The target is a group-specific protein from Bacillus coahuilensis.

Target sequence: MKNETELALHVKAIASDILELILNEEKQYDESQMRNSLEYMTRCVRDLVNVYVDTIEDHEEHLKHTVSKAKVSLNILSLPTHSFSRKME

Starting minibinder sequence: MDERLRAMWAKLTPDELAYHIEYAQDMMDDLRRAIAADPDSPALRARLADTEYARREAIEYYRSR

Predicted starting complex, target first:
């Protein structure tokens, strides 16, 4: 469906932005940034599998949650490390 | 209020922030299951506390908008 496709392509675009960040050898991340971004993206993969195997009723809503998780992951990696020191990250 | 957390959430639409609050609950539930399977892990308990804190801050931020 068009909205489902647009949402899935949005997740792909965010994942591509994350890839560009992590391939940049000059940027450094603390362990907490990496762990948390990995968790959010791992949850995105699980969401996408659920959509693919058609185990959920509302694909569009599921993918909207997926976009939000991917954006949070990107945002974590885009910020300086000092911001997340308050959390275990 | 942690200003760096708020800066991160400010990049989300209000709906995306509401979704974040919802799935943060799922993350806490997963951590509780992990703690049940490994109850002597201080690291898992700290992660749960951090997640609970971040979720409460996100709710407060959502309400302030």
């Amino acid at each position: 469906m068009k909205n489902e496709t647009e949402l899935a392509l949005h997740v792909k675009a965010i994942a591509s932005d994350i890839l560009e960040l992590i391939l940049n050898e000059e940027k450094q991340y603390d362990e907490s940034q990496m762990r948390n971004s990995l968790e959010y993206m791992t949850r995105c993969v699980r969401d996408l599998v659920n959509v693919y195997v058609d185990t959920i009723e509302d694909h569009e809503e599921h993918l909207k949650h997926t976009v939000s998780k991917a954006k949070v992951s990107l945002n974590i990696l885009s910020l300086p490390t000092h911001s997340f020191s308050r959390k275990m990250e | 209020m942690d200003e760096r957390l708020r800066a991160m959430w400010a990049k989300l639409t209000p709906d995306e922030l509401a979704y974040h609050i919802e799935y943060a609950q799922d993350m806490m539930d997963d951590l509780r299951r992990a703690i049940a399977a490994d109850p002597d892990s201080p690291a898992l308990r700290a992660r749960l506390a951090d997640t609970e804190y971040a979720r409460r801050e996100a709710i407060e931020y959502y309400r302030s908008r």

All structures and effects on binding described here are predicted by computation, and none has been measured.

## Step 1: positions 11 and 16

Together, the binder changes p.Lys11Gln and p.Glu16Gln are predicted to be severely damaging. In the starting design, Lys11 rests against target Asn75, while Glu16 contacts target Ser68 and forms a salt bridge with target Lys71. The variant cannot be placed reliably, perhaps because neutral glutamine cannot sustain that charge pair.

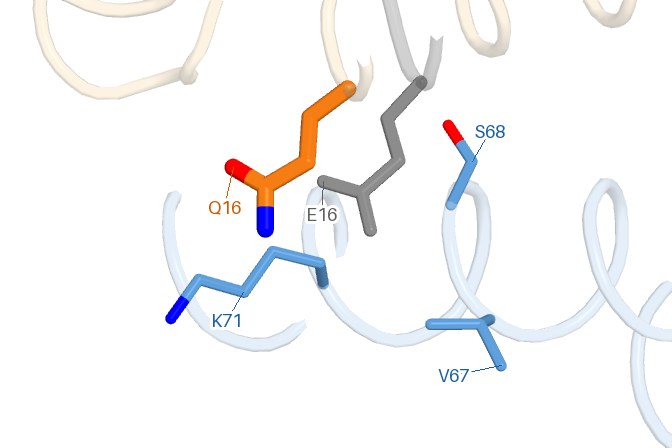
The change p.Glu16Gln, with the old side chain gray, the new one orange, and target Val67, Ser68 and Lys71 blue. Each close-up shows one of several predicted models, with close polar atoms joined by dashes; a bond that most other predictions lack is treated as absent in the text.

## Step 2: positions 2 and 50

A design carrying p.Asp2Thr and p.Asp50Arg is expected to be a much weaker binder. Binder Asp2 only grazes target Arg86, and Asp50 has no lasting partner, so the contacts do not explain why no dependable binding mode emerges.

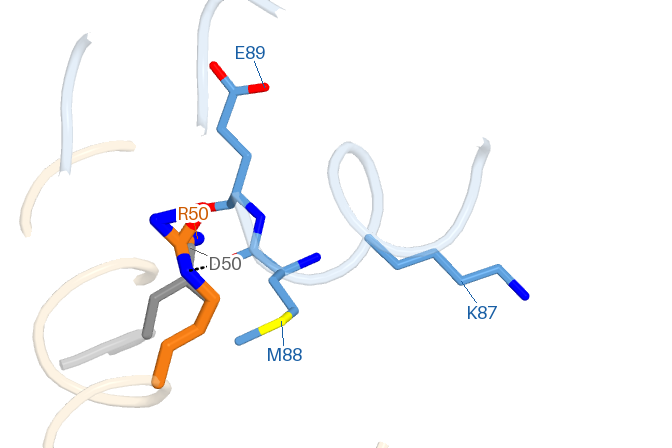
The change p.Asp50Arg with target Lys87, Met88 and Glu89.

## Step 3: positions 4 and 12

Combining p.Arg4Leu with p.Leu12Ile is expected to reduce affinity sharply. Binder Arg4 donates a hydrogen bond to the backbone of target Pro80, and Leu12 lies against target Lys71 and Val72. A leucine side chain cannot make that bond, and isoleucine branches differently; either may explain why the variant's placement is uncertain.

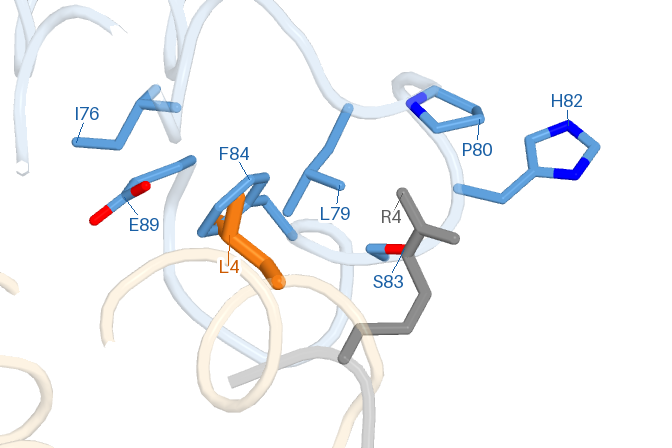
The change p.Arg4Leu, superimposed on the earlier pose, with target Leu79, Pro80 and His82.

## Step 4: positions 8 and 50

The pair p.Met8Ile and p.Asp50Gly is predicted to be advantageous. In the binder's first helix, Met8 contacts target Val72 and Asn75. Ile8 keeps the backbone hydrogen bond to Asn75 and sits against target Asn75, Ile76 and Leu79, a largely hydrophobic patch that plausibly suits a branched side chain. Elsewhere, binder Arg4 gains packing with target His82, and binder Arg47 gains a hydrogen bond to target Asn36 while nearing the like-charged Arg35. Position 50 makes no sustained contact in either form, but may still contribute. Both changes enter the running best.

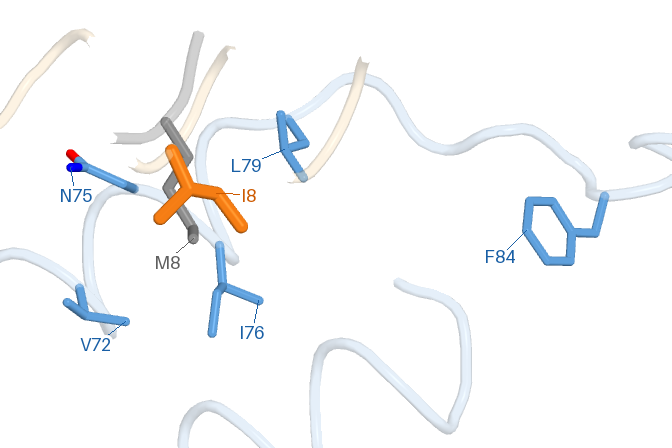
The change p.Met8Ile with target Val72, Asn75, Ile76 and Leu79.

## Step 5: positions 40 and 47

With p.Asp40Gly and p.Arg47Lys, the design is expected to bind far more weakly than the running best. Lys47 retains the salt bridge to target Glu39 but loses arginine's contacts with target Arg35 and Asn36. Binder Tyr23 also loses its hydrogen bonds to target Ser68. Binder position 40 lies in a loop outside the interface, where glycine might loosen the fold.

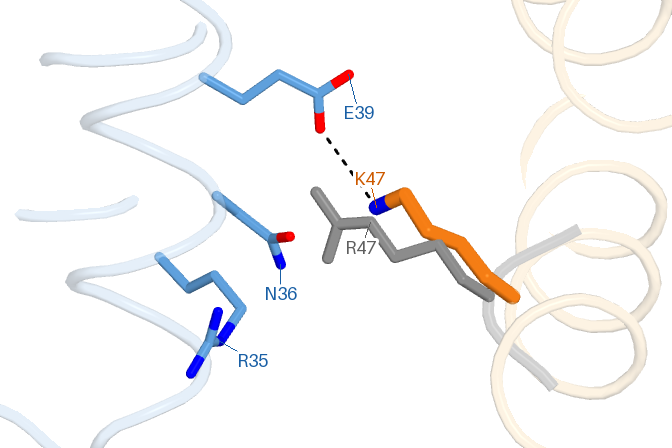
The change p.Arg47Lys with target Arg35, Asn36 and Glu39.

## Step 6: positions 23 and 47

Introducing p.Tyr23Met and p.Arg47Val is predicted to be highly damaging. From the second helix, binder Tyr23 nestles among target Tyr40, His65, Ser68 and Lys69, hydrogen bonding with the last two. Methionine lacks its ring and hydroxyl, and valine cannot replace arginine's salt bridge to target Glu39. Either loss could account for the absence of a convincing complex.

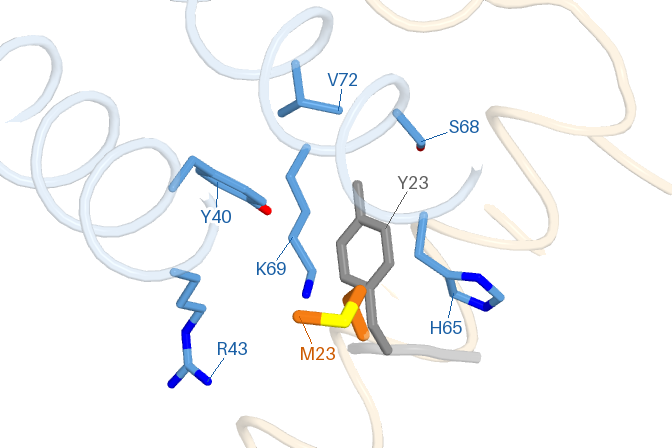
The change p.Tyr23Met, overlaid on the earlier pose, with target Tyr40, His65, Ser68 and Lys69.

## Step 7: positions 22 and 27

The changes p.Glu22Thr and p.Met27Leu are expected to reduce affinity greatly. Binder Glu22 hydrogen bonds to target His65, and Met27 lies across target Tyr40 and Arg43. Threonine may be too short and leucine poorly shaped, although the variant yields no trustworthy arrangement to inspect.

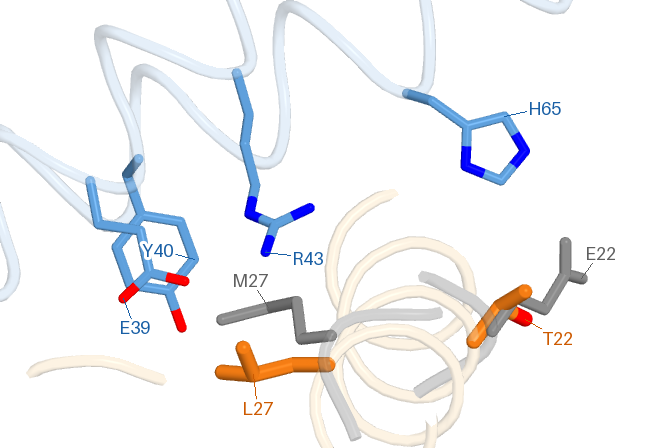
The changes p.Met27Leu and p.Glu22Thr with target Tyr40, Arg43 and His65.

## Step 8: positions 4 and 22

Pairing p.Arg4Glu with p.Glu22Leu is predicted to be very damaging. Glu4 still touches target Leu79 but loses arginine's hydrogen bonds to target Pro80 and His82. Leu22 meets target His65 without the hydrogen bond that glutamate makes. Packing alone seems a poor substitute at one or both sites.

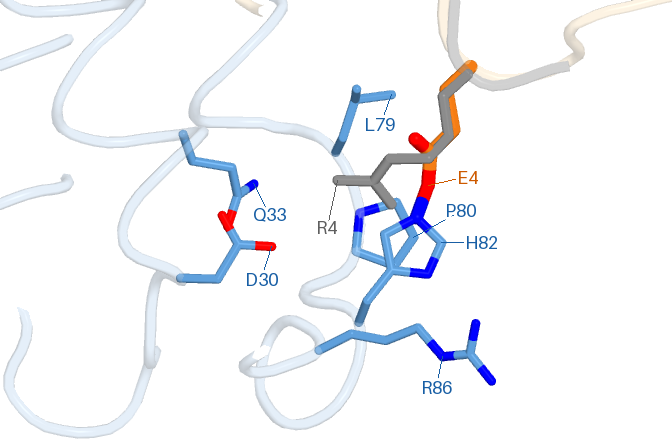
The change p.Arg4Glu with target Leu79, Pro80 and His82.

## Step 9: positions 7 and 16

The combination of p.Ala7Lys and p.Glu16Asp is predicted to be tolerated. Lys7 leans on target Leu79, which alanine scarcely reaches. The shorter Asp16 gives up packing against target Ser68 but keeps the backbone hydrogen bond to it and the salt bridge to target Lys71, suggesting that charge matters more than length here. With no clear gain, neither change is kept.

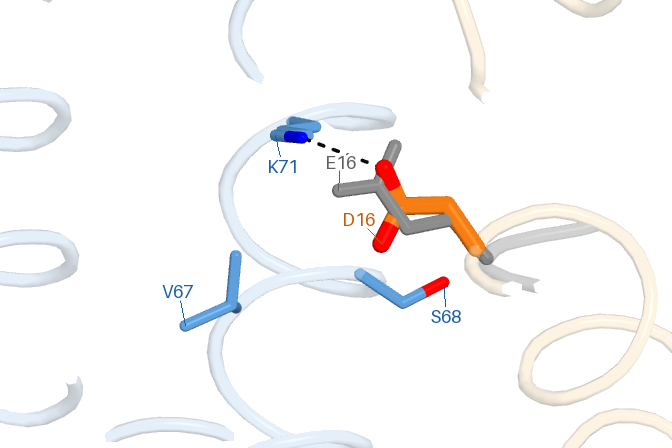
The change p.Glu16Asp with target Val67, Ser68 and Lys71.

## Step 10: positions 9 and 12

The variant with p.Trp9Phe and p.Leu12Met is expected to be a weaker binder. Phe9 loses tryptophan's light touch on target Val72, while Met12 keeps leucine's contact with Val72 but not with target Lys71. Thinner packing over this target helix is a plausible cause.

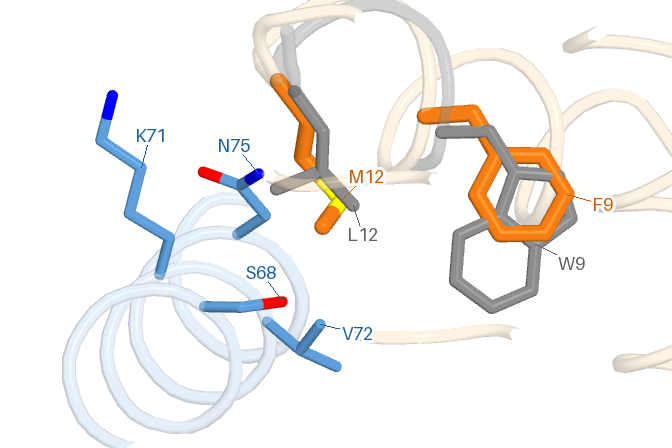
The changes p.Leu12Met and p.Trp9Phe with target Lys71 and Val72.

## Step 11: positions 7 and 23

Applied together, p.Ala7Asn and p.Tyr23Arg are predicted to be severely damaging. The binder no longer has a well-defined position. Since Ala7 only brushes target Leu79, the likelier cause is exchanging the well-packed Tyr23 ring for a positive charge near target Lys69.

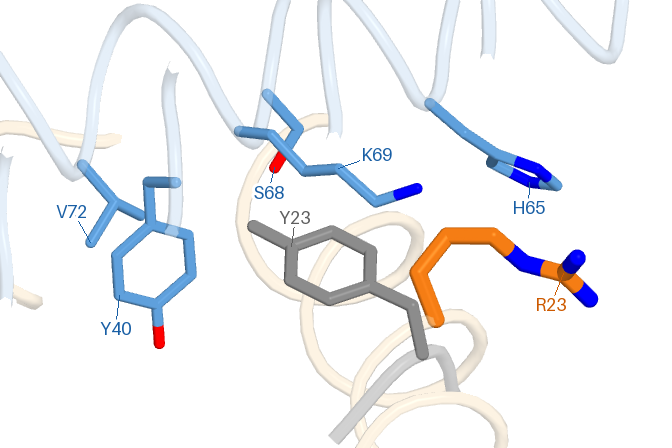
The change p.Tyr23Arg with target Tyr40, Ser68 and Lys69.

## Step 12: positions 16 and 19

The changes p.Glu16Tyr and p.Tyr19His are expected to reduce affinity substantially. Tyr16 spreads over target Lys64, Val67, Ser68 and Lys71 but forfeits the salt bridge. His19 keeps tyrosine's contacts with target Lys64 and His65 and adds a hydrogen bond to target Glu61. The binder shifts, however, and its Arg4 and Tyr23 lose hydrogen bonds to target Pro80 and Ser68, respectively. These losses apparently outweigh the new contacts.

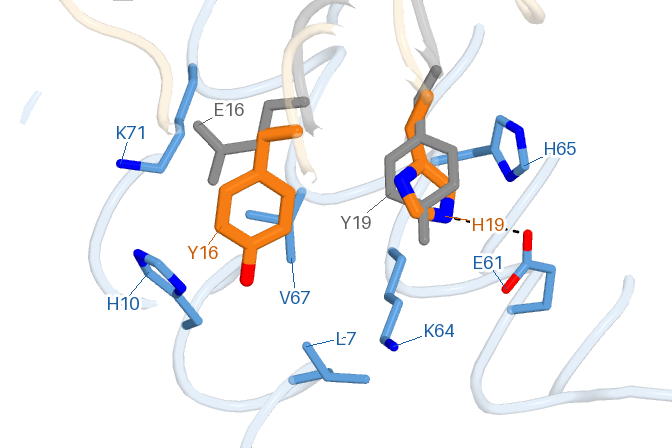
The changes p.Glu16Tyr and p.Tyr19His with target Glu61, Lys64, His65 and Lys71.

## Step 13: positions 16 and 27

A design bearing p.Glu16Asn and p.Met27Leu is expected to be a far weaker binder. Its binding mode is unresolved. Asparagine removes the charge facing target Lys71, and leucine may fit target Tyr40 and Arg43 less well than flexible methionine. The two effects cannot be separated.

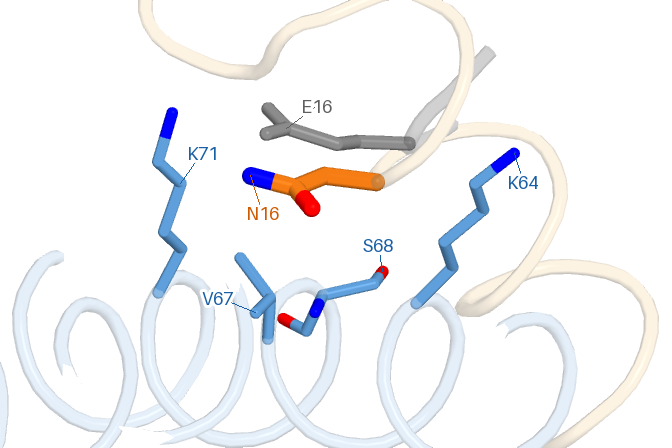
The change p.Glu16Asn, placed on the earlier pose, with target Ser68 and Lys71.

## Step 14: positions 11 and 47

Making p.Lys11Arg alongside p.Arg47Leu is predicted to be strongly damaging. Arg11 rests on target Asn75 just as lysine does. Leu47, in the third helix, hardly reaches target Arg35 and abandons arginine's bonds to target Asn36 and Glu39, making it the more probable cause. Binder Arg4 also loses packing against target Leu79 and His82.

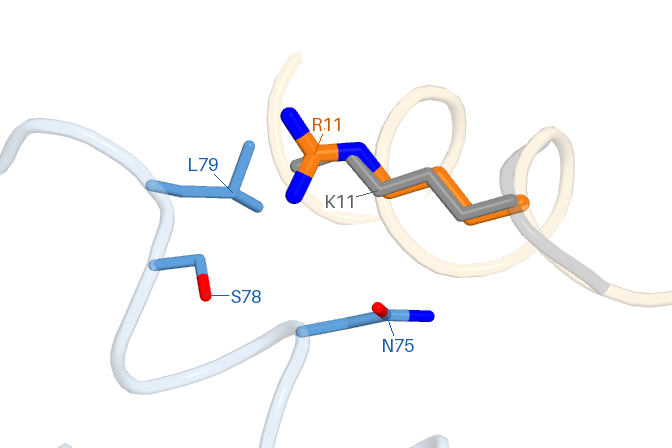
The change p.Lys11Arg with target Asn75, Ser78 and Leu79.

## Step 15: positions 3 and 20

Combining p.Glu3Pro with p.His20Ala is expected to enhance affinity. Binder His20 lies against target Tyr40, whereas Ala20 merely skims target Ser68, and position 3 has no persistent contact before or after. The contacts do not explain the gain, though alanine may relieve crowding or stabilize the second helix, and proline may suit the start of the first. This design becomes the running best.

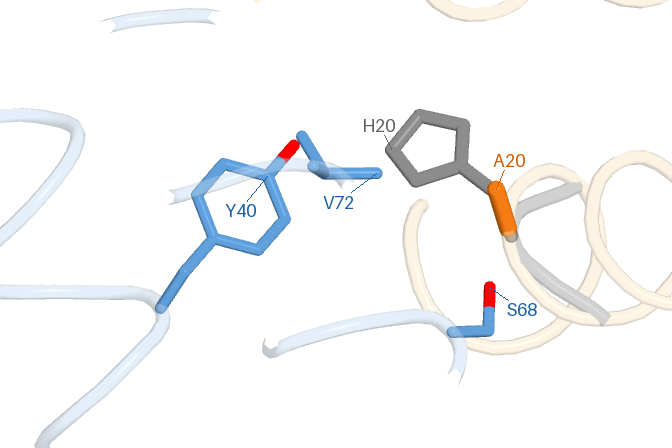
The change p.His20Ala with target Tyr40, Ser68 and Val72.

## Step 16: positions 19 and 20

The pair p.Tyr19Phe and p.Ala20Tyr is predicted to be damaging. Phe19 preserves packing with target Lys64, His65 and Ser68, while Tyr20 restores a contact with target Tyr40. Bulk at position 20 may be unfavorable, although the missing hydroxyl at position 19 could also matter.

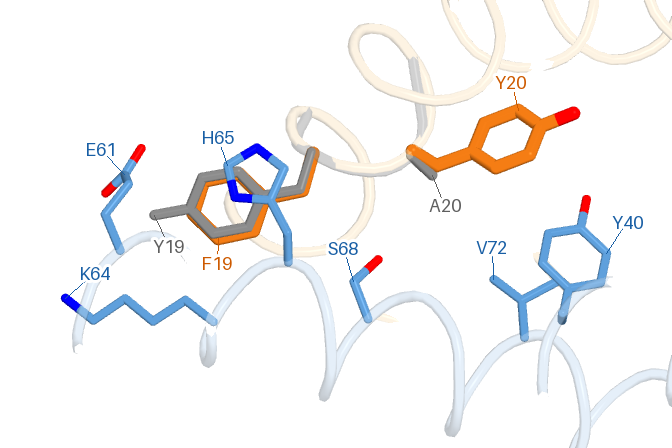
The changes p.Tyr19Phe and p.Ala20Tyr with target Tyr40, Lys64, His65 and Ser68.

## Step 17: positions 6 and 47

Together, p.Arg6Lys and p.Arg47Lys are predicted to be tolerated, leaving the running best in place. Position 6 stays clear of the target. Lys47 trades contact with target Arg35 for a hydrogen bond to target Asn36 and keeps the salt bridge to target Glu39. Lysine can therefore serve here, so the loss in step 5 may reflect p.Asp40Gly or the different background.

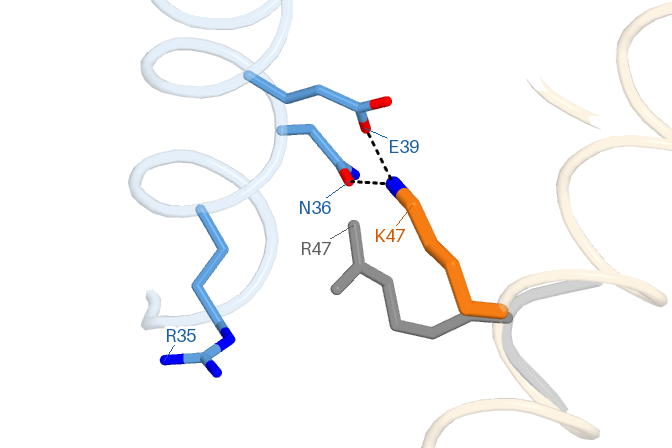
The change p.Arg47Lys with target Arg35, Asn36 and Glu39.

## Step 18: positions 20 and 47

With p.Ala20Asn and p.Arg47Glu, the design is expected to be a much weaker binder. Asn20 gains a hydrogen bond to target Ser68, and Glu47 pairs with target Arg35 but now faces the like charge of target Glu39. That repulsion may contribute, as may the hydrogen bonds lost from binder Arg4 to target Pro80 and from binder Glu22 to target His65.

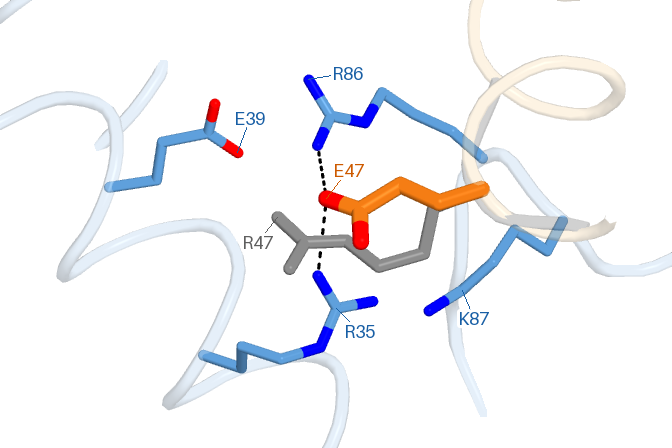
The change p.Arg47Glu with target Arg35 and Glu39.

## Step 19: positions 22 and 30

The changes p.Glu22Lys and p.Asp30Gly are expected to reduce affinity markedly. Lys22 touches target His65 without glutamate's hydrogen bond, and Gly30 loses aspartate's salt bridge to target Arg43. Either loss could matter, and glycine may also destabilize the helix.

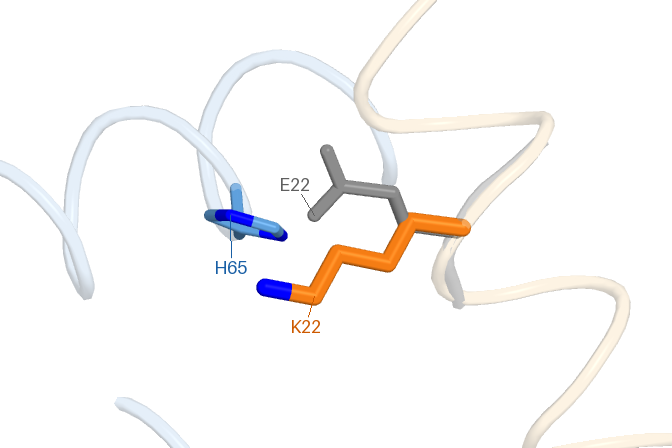
The change p.Glu22Lys with target His65.

## The resulting design

The best design overall comes from step 15. It carries p.Glu3Pro, p.Met8Ile, p.His20Ala and p.Asp50Gly, has a confidently modelled interface, and is expected to be a far stronger binder than the starting design.

Final sequence: MDPRLRAIWAKLTPDELAYAIEYAQDMMDDLRRAIAADPDSPALRARLAGTEYARREAIEYYRSR

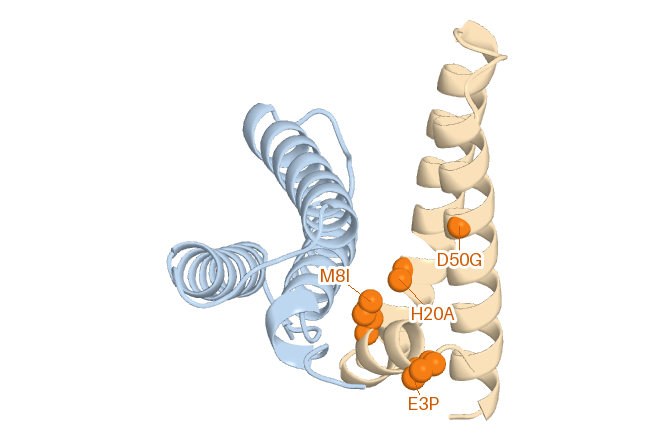
The final complex, with the target pale blue, the binder pale orange and side chains that differ from the start as orange spheres.

Because every step pairs two changes, preferences at single positions remain inferences. Along the binder's second helix, the predictions favor Tyr23 against target Tyr40, Ser68 and Lys69, flanked by Tyr19 and Met27, with a small residue at position 20. They also favor acidic side chains at binder positions 16, 22 and 30, facing target Lys71, His65 and Arg43, respectively. Nearer the binder's amino terminus, they favor Arg4 bonding to the backbone of target Pro80, and hydrophobic Ile8 and Leu12 covering the target from Lys71 to Leu79. Binder position 47 appears to need a positive charge, arginine or lysine, for target Glu39.

The predictions disfavor neutralizing or reversing these charges, replacing the Tyr23 ring and enlarging position 20. Added contacts are not expected to compensate when the established salt bridges and hydrogen bonds are lost.